# Side-chain swaps in a minibinder against a TetR family regulator

The binder covered a patch of short helices and connecting loops near the N-terminus of a TetR family transcriptional regulator from Actinomycetes. This surface mixed leucines, alanines, a proline and a tyrosine with several polar side chains. All structures and binding outcomes here came from computation, and none was measured at the bench.

Target sequence: MPRAGLTPDVLVDIALDILDETGEVSLAKIAARANVATPSLYKHIANLAQLRELIAIRATDQLNEQITEASLGRSGPEAIRAAMTAWRRYVLEYPHRYAAIPLEPLSDPALAEAGDRLMRTAGSVFRRFELTSDELVHAIRALRVIVHGFSTLEAGGGFGLPQDLDRSFAKLIDMYLASLPSH

Starting binder, 70 residues: MSLYSKLSPKQKEQFDRAMDIILEAVNVNLKDVIKELEKILEEQGYDEDDDDSFVITEEDLKRLIEKFSQ

Predicted complex (target, then binder):
Amino acid sequence: MPRAGLTPDVLVDIALDILDETGEVSLAKIAARANVATPSLYKHIANLAQLRELIAIRATDQLNEQITEASLGRSGPEAIRAAMTAWRRYVLEYPHRYAAIPLEPLSDPALAEAGDRLMRTAGSVFRRFELTSDELVHAIRALRVIVHGFSTLEAGGGFGLPQDLDRSFAKLIDMYLASLPSH
Amino acid sequence: MSLYSKLSPKQKEQFDRAMDIILEAVNVNLKDVIKELEKILEEQGYDEDDDDSFVITEEDLKRLIEKFSQ
């Protein structure tokens, strides 16, 4: 029976599930999960690099969606706290998806556009602070470093001591919010 | 109809593993790797009733990776 409706988006959905389960992208496992012959995948994706780009775009947009949803209806420090907490939650729930998002400057236009959407969402939580363009760049950089650094250390088991990590993260948020200009 | 569809489960597993290894080692189009693996199948005169009639060797993999790296 032909598999109607198999598209790159469906293949990425399957790839994300396999990535969550195994930490790897495998064409053979994608084909098996989709109940298609492995060679038939060429009809939908040209090469593994293209598939990895599609996964990265999807993971970036999922992170963006979770931050947007968490900050909806909030403003000022409350919006920032919600955004940082949602970002941490995504990394903890989907560590392999998050790892698929490249850290380097984005040269691929579609991936760069997804990253721009995420940065615009991050910027929107500062609306009430009336930051200059310069201040906003530095505020977003600091937010990213704090959440990325804490969350990836946490997901990777980098905190060996038994003290409550929720408290540690909350203290970092408090310190960060105190650093923002009051206008 | 496709050559792949005629393979036994063990032969399909070999084909799939070879694809994963080559595509992970070299950024190359799926279609080109599939074509080369099918050539190996045809050259060996595979027999779907004999799992050992088609074997993708480590030497085959090294040769293809080198070919696609040039």

Each mutant was built on the baseline, the best design up to that point, and compared with it.

## E24F/I34W

As for E24F/I34W, the binder ended up binding far worse in the prediction. In the baseline, E24 in helix 1 formed a salt bridge with target R52, and I34 in helix 2 rested against target P39 and Y42. The mutant could not be placed reliably. Losing the charge pair or crowding the surface with tryptophan could each have been responsible.

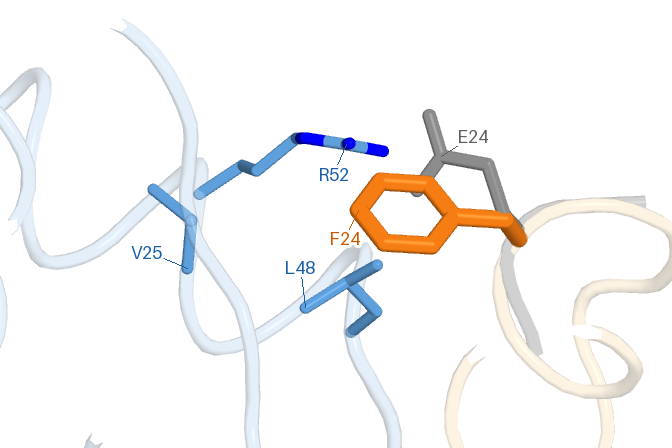
E24F near target V25, L48 and R52, with the old side chain gray, the new one orange and target residues blue. Here and below, any dashes link polar atoms that lie close in one sampled model; the text follows the consensus of the predictions, so the two can differ.

## I34V

In the I34V mutant, the modelled association was about as strong as in the baseline. The shorter valine still met target P39 but no longer reached Y42, and binder N29 lost its hydrogen bond to target N47. A smaller branched hydrophobe seemed tolerable, but I34 was retained.

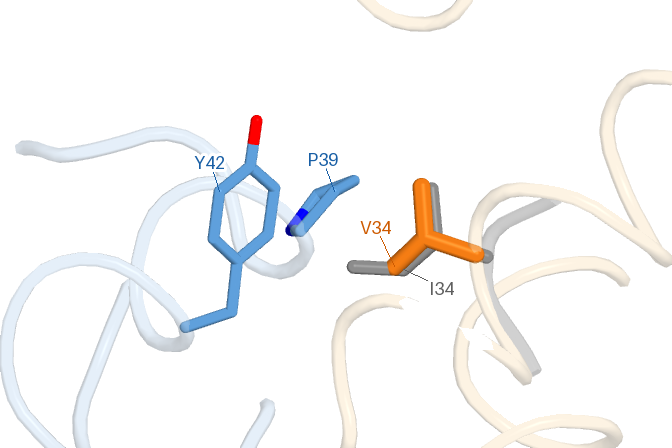
I34V with target P39 and Y42.

## D16H/L23A

Predicted affinity for D16H/L23A fell steeply. In helix 1, D16 had lain against target A28 and T38, hydrogen-bonding to the threonine, while L23 had grazed target L27 and L48. No trustworthy binding mode emerged. Histidine may have fitted the aspartate's polar niche poorly, though the shortening at position 23 could also have mattered.

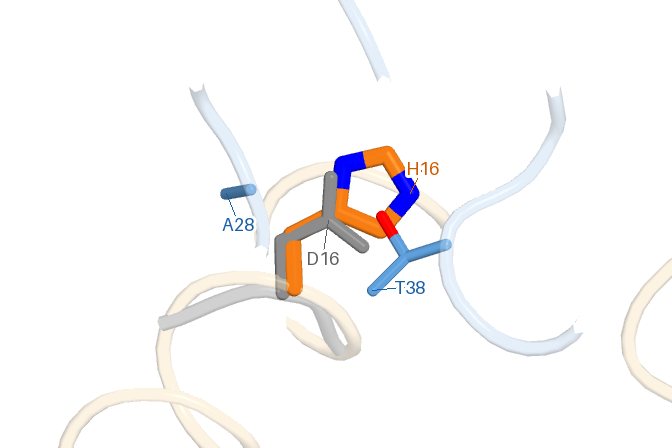
D16H with target A28 and T38.

## N27L

With N27L, computed binding came out weaker than for the baseline. This binder loop residue had only brushed target N47 and A49. Leucine made fuller contact with N47, while binder M19 lost its contact with target T38. These shifts did not clearly explain the decline.

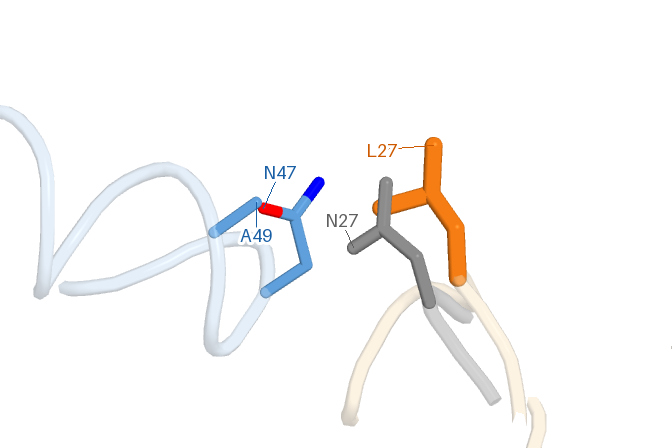
N27L with target N47 and A49.

## V28T/I34E

The V28T/I34E mutant was predicted to bind much worse. Binder V28, in the loop, had lightly touched target A46 and N47, and the mutant had no dependable docked position. Placing a carboxylate where I34 had covered target P39 and Y42 was a plausible cause, since burying charge is costly, but neither swap was tested alone.

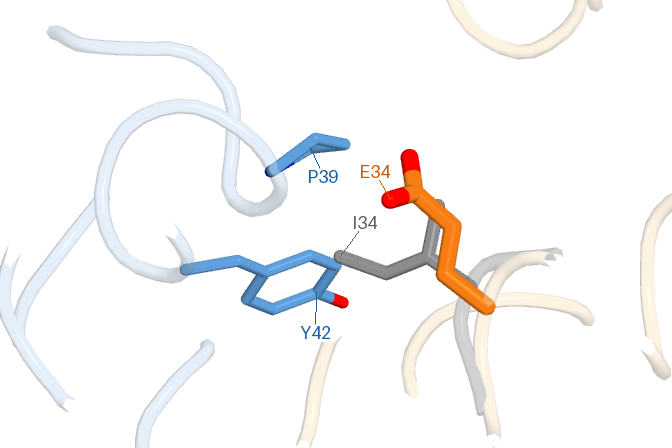
I34E with target P39 and Y42.

## E13K/D20E

E13K/D20E left the binder binding about as well as before, by prediction. Position 13 in helix 1 made no lasting target contact with either charge. In the same helix, D20 had skimmed target S26, L27 and A28, whereas the longer glutamate hydrogen-bonded to S26 and the backbone of L27 and A28. Binder L30 lost contact with target L27, possibly offsetting any gain, and the baseline stood.

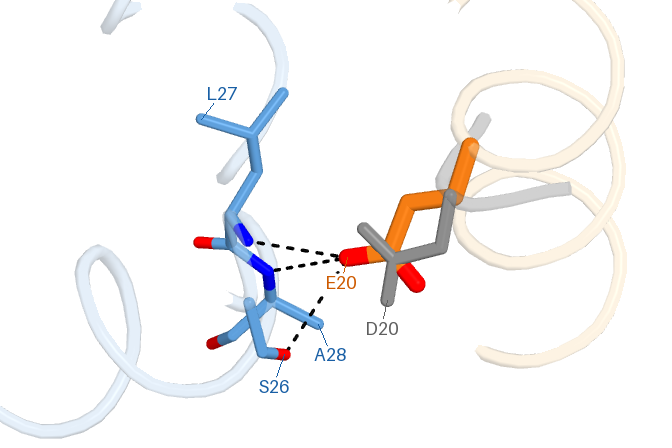
D20E with target S26, L27 and A28.

## Y4V

In the Y4V mutant, the predicted hold on the target was far weaker. Y4, in the binder's N-terminal loop, had lain against target A37 and P39, and with valine the complex could not be modelled confidently. Aromatic rings stack well on proline, and valine probably offered too little surface to substitute.

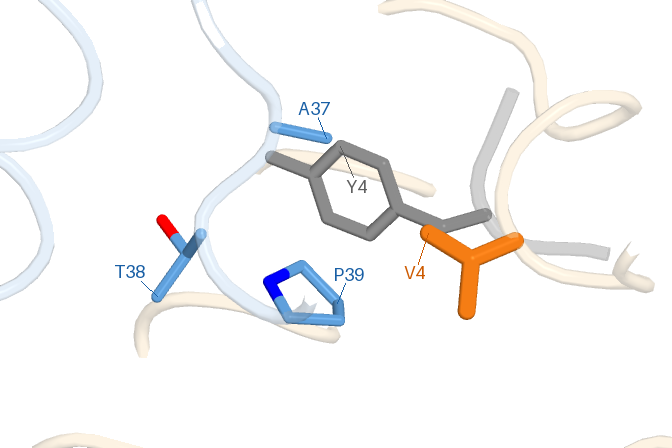
Y4V with target A37, T38 and P39.

## M19I

Predicted affinity for M19I went up. Methionine in helix 1 had pressed against target T38, while isoleucine only brushed T38 and L27. Binder L23 gained firmer contact with target L27, and binder L30 gave up contacts with target I45 and N47. The less flexible side chain may have helped its neighbours settle, although its own contacts did not explain the gain. This mutant became the baseline.

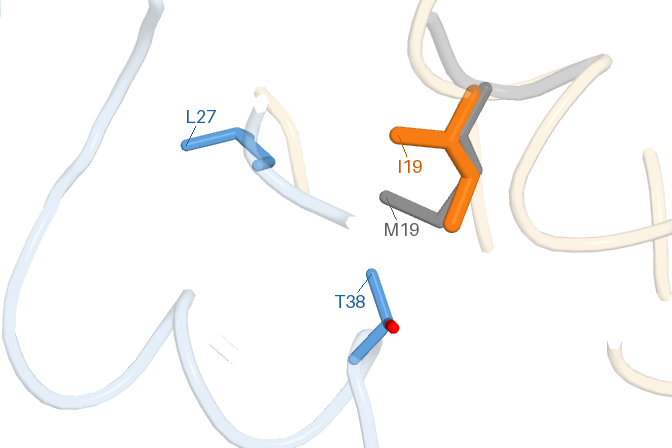
M19I with target L27 and T38.

## L23Q

With L23Q, modelled binding came out stronger than for the baseline. Binder L23 had by now been resting on target L27 and L48. Glutamine kept those contacts, reached target N47 and hydrogen-bonded to the L48 backbone. Binder N27 also replaced N29 as the hydrogen-bond partner of N47. Glutamine probably suited the site because its methylenes could cover the leucines while its amide satisfied exposed backbone. The swap was carried forward.

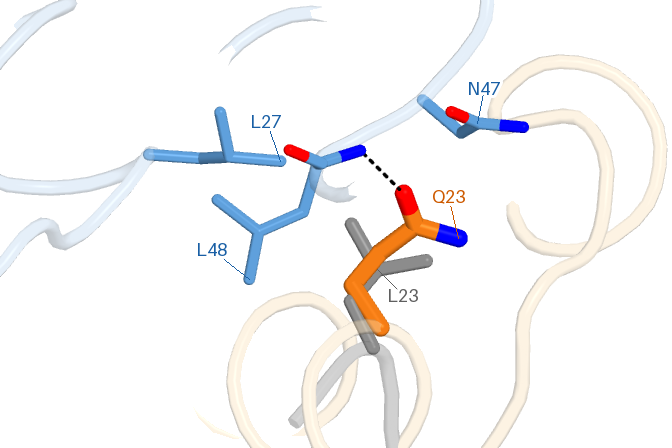
L23Q with target L27, N47 and L48.

## V28I

The V28I mutant was expected to bind worse. Both valine and isoleucine made only glancing contact with target A46 and N47. Binder D20, however, lost a hydrogen bond that it had by then formed with the target A28 backbone. The extra bulk may have nudged the binder without adding useful contact, and V28 stayed.

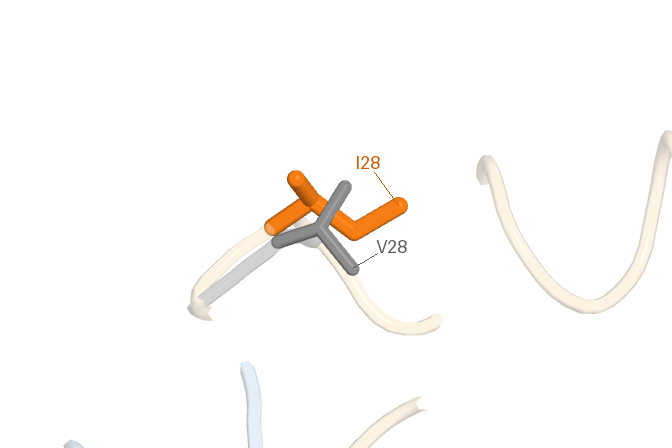
V28I, with no target residue close enough to be drawn.

## Y4R

As for Y4R, the binder ended up with far poorer predicted binding. Replacing the tyrosine over target A37 and P39 again left no credible complex. Arginine had the length that valine lacked, so the shared outcome suggested that this nonpolar spot preferred an aromatic ring.

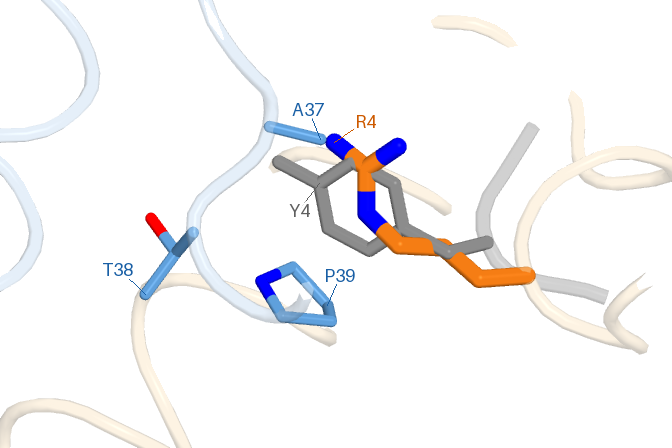
Y4R with target A37, T38 and P39.

## N27P

In the N27P mutant, computed binding strength matched the baseline fairly closely. Binder N27 had been hydrogen-bonded to target N47, and proline kept a link to that residue through its backbone. The asparagine side chain thus appeared replaceable, but with no gain it stayed.

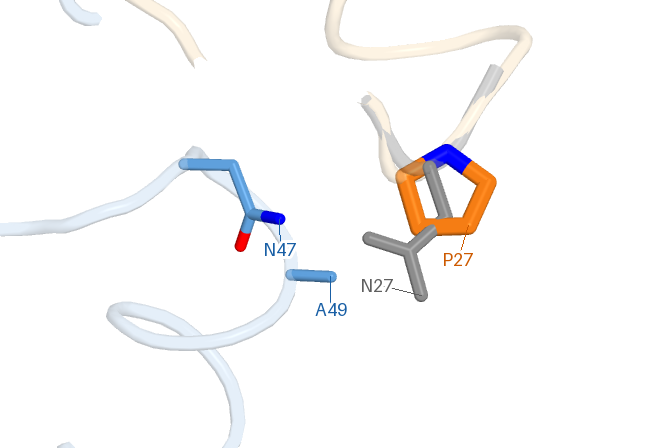
N27P with target N47 and A49.

## K31F/L41A

Predicted affinity for K31F/L41A rose. Both swaps lay in binder helix 2. Position 31 contacted target Y42 as either lysine or phenylalanine, and binder position 41 had no persistent target contact before or after. An aromatic ring may have paired better with the tyrosine than a flexible, charged chain did, but an indirect effect of L41A could not be excluded. Both swaps entered the baseline.

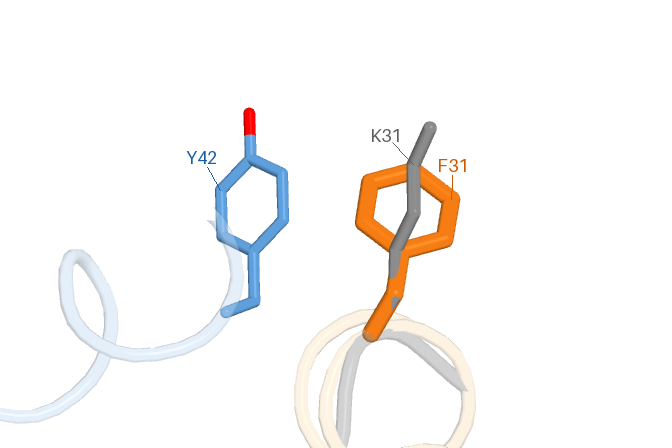
K31F with target Y42.

## Q23E/N27S

With Q23E/N27S, predicted binding came out far weaker than for the baseline. Glutamate kept the glutamine's contacts with target L27, N47 and L48, including the backbone hydrogen bond. Serine lost the hydrogen bond to N47 and only grazed N47 and A49. Farther away, binder F15, D16 and I34 lost packing against target P39, T38 and Y42, respectively. A partly buried charge or a loosened loop may have shifted the interface, and the two could not be separated.

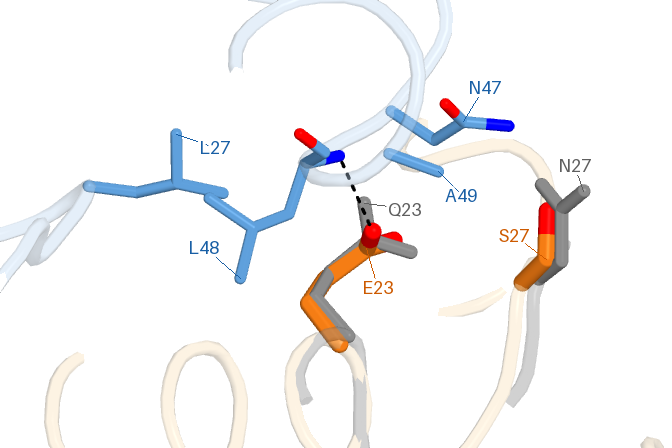
Q23E/N27S with target L27, N47, L48 and A49.

## L30Y

The L30Y mutant bound much worse, according to the prediction. L30 in binder helix 2 had nestled among target L27, L41 and Y42, with a backbone-to-backbone hydrogen bond to A46. No reliable pose was found with tyrosine, whose larger, hydroxyl-tipped ring was probably a poor fit for this hydrophobic hollow.

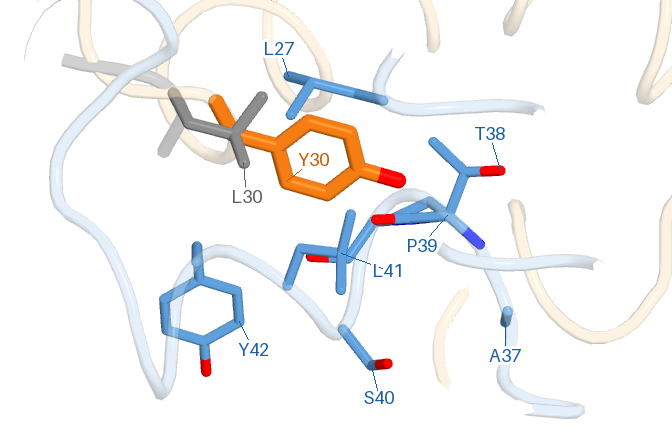
L30Y laid onto the earlier design's pose, with target L27, A37, T38, P39, S40, L41 and Y42.

## The final design and what the target favored

The best design carried M19I/L23Q/K31F/L41A. It was predicted to bind far better than the starting binder, with a confidently modelled interface.

Final sequence: MSLYSKLSPKQKEQFDRAIDIIQEAVNVNLFDVIKELEKIAEEQGYDEDDDDSFVITEEDLKRLIEKFSQ

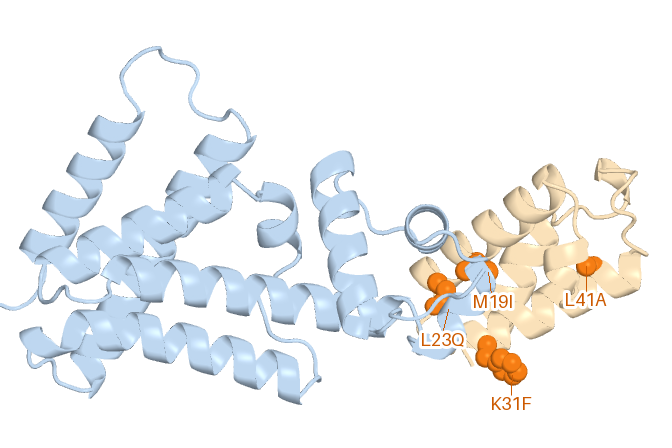
The whole final complex, with the target pale blue, the binder pale orange and side chains that differ from the start shown as orange spheres.

The predictions favored nonpolar cover for target P39 and Y42 and the hollow beside them. On the binder, that meant tyrosine at position 4, leucine at 30 and isoleucine or valine at 34, with F15 also against P39. Phenylalanine at 31 suited target Y42, though it was only tested together with L41A. Isoleucine was preferred to methionine at binder position 19, near target T38.

Polar partners completed the modelled interface. Glutamine at binder position 23 covered the target leucines while bonding to the L48 backbone, and N27 bonded to target N47, a link that proline also kept. Binder D16 paired with target T38, D20 with S26 and the adjoining backbone, and E24 with R52, although these acids were never swapped singly.

The predictions argued against valine or arginine at binder position 4, tyrosine at 30, leucine at 27 and isoleucine at 28. Tryptophan or glutamate at 34, histidine at 16, phenylalanine at 24, alanine or glutamate at 23, serine at 27 and threonine at 28 also warranted caution, but each appeared only in a double mutant.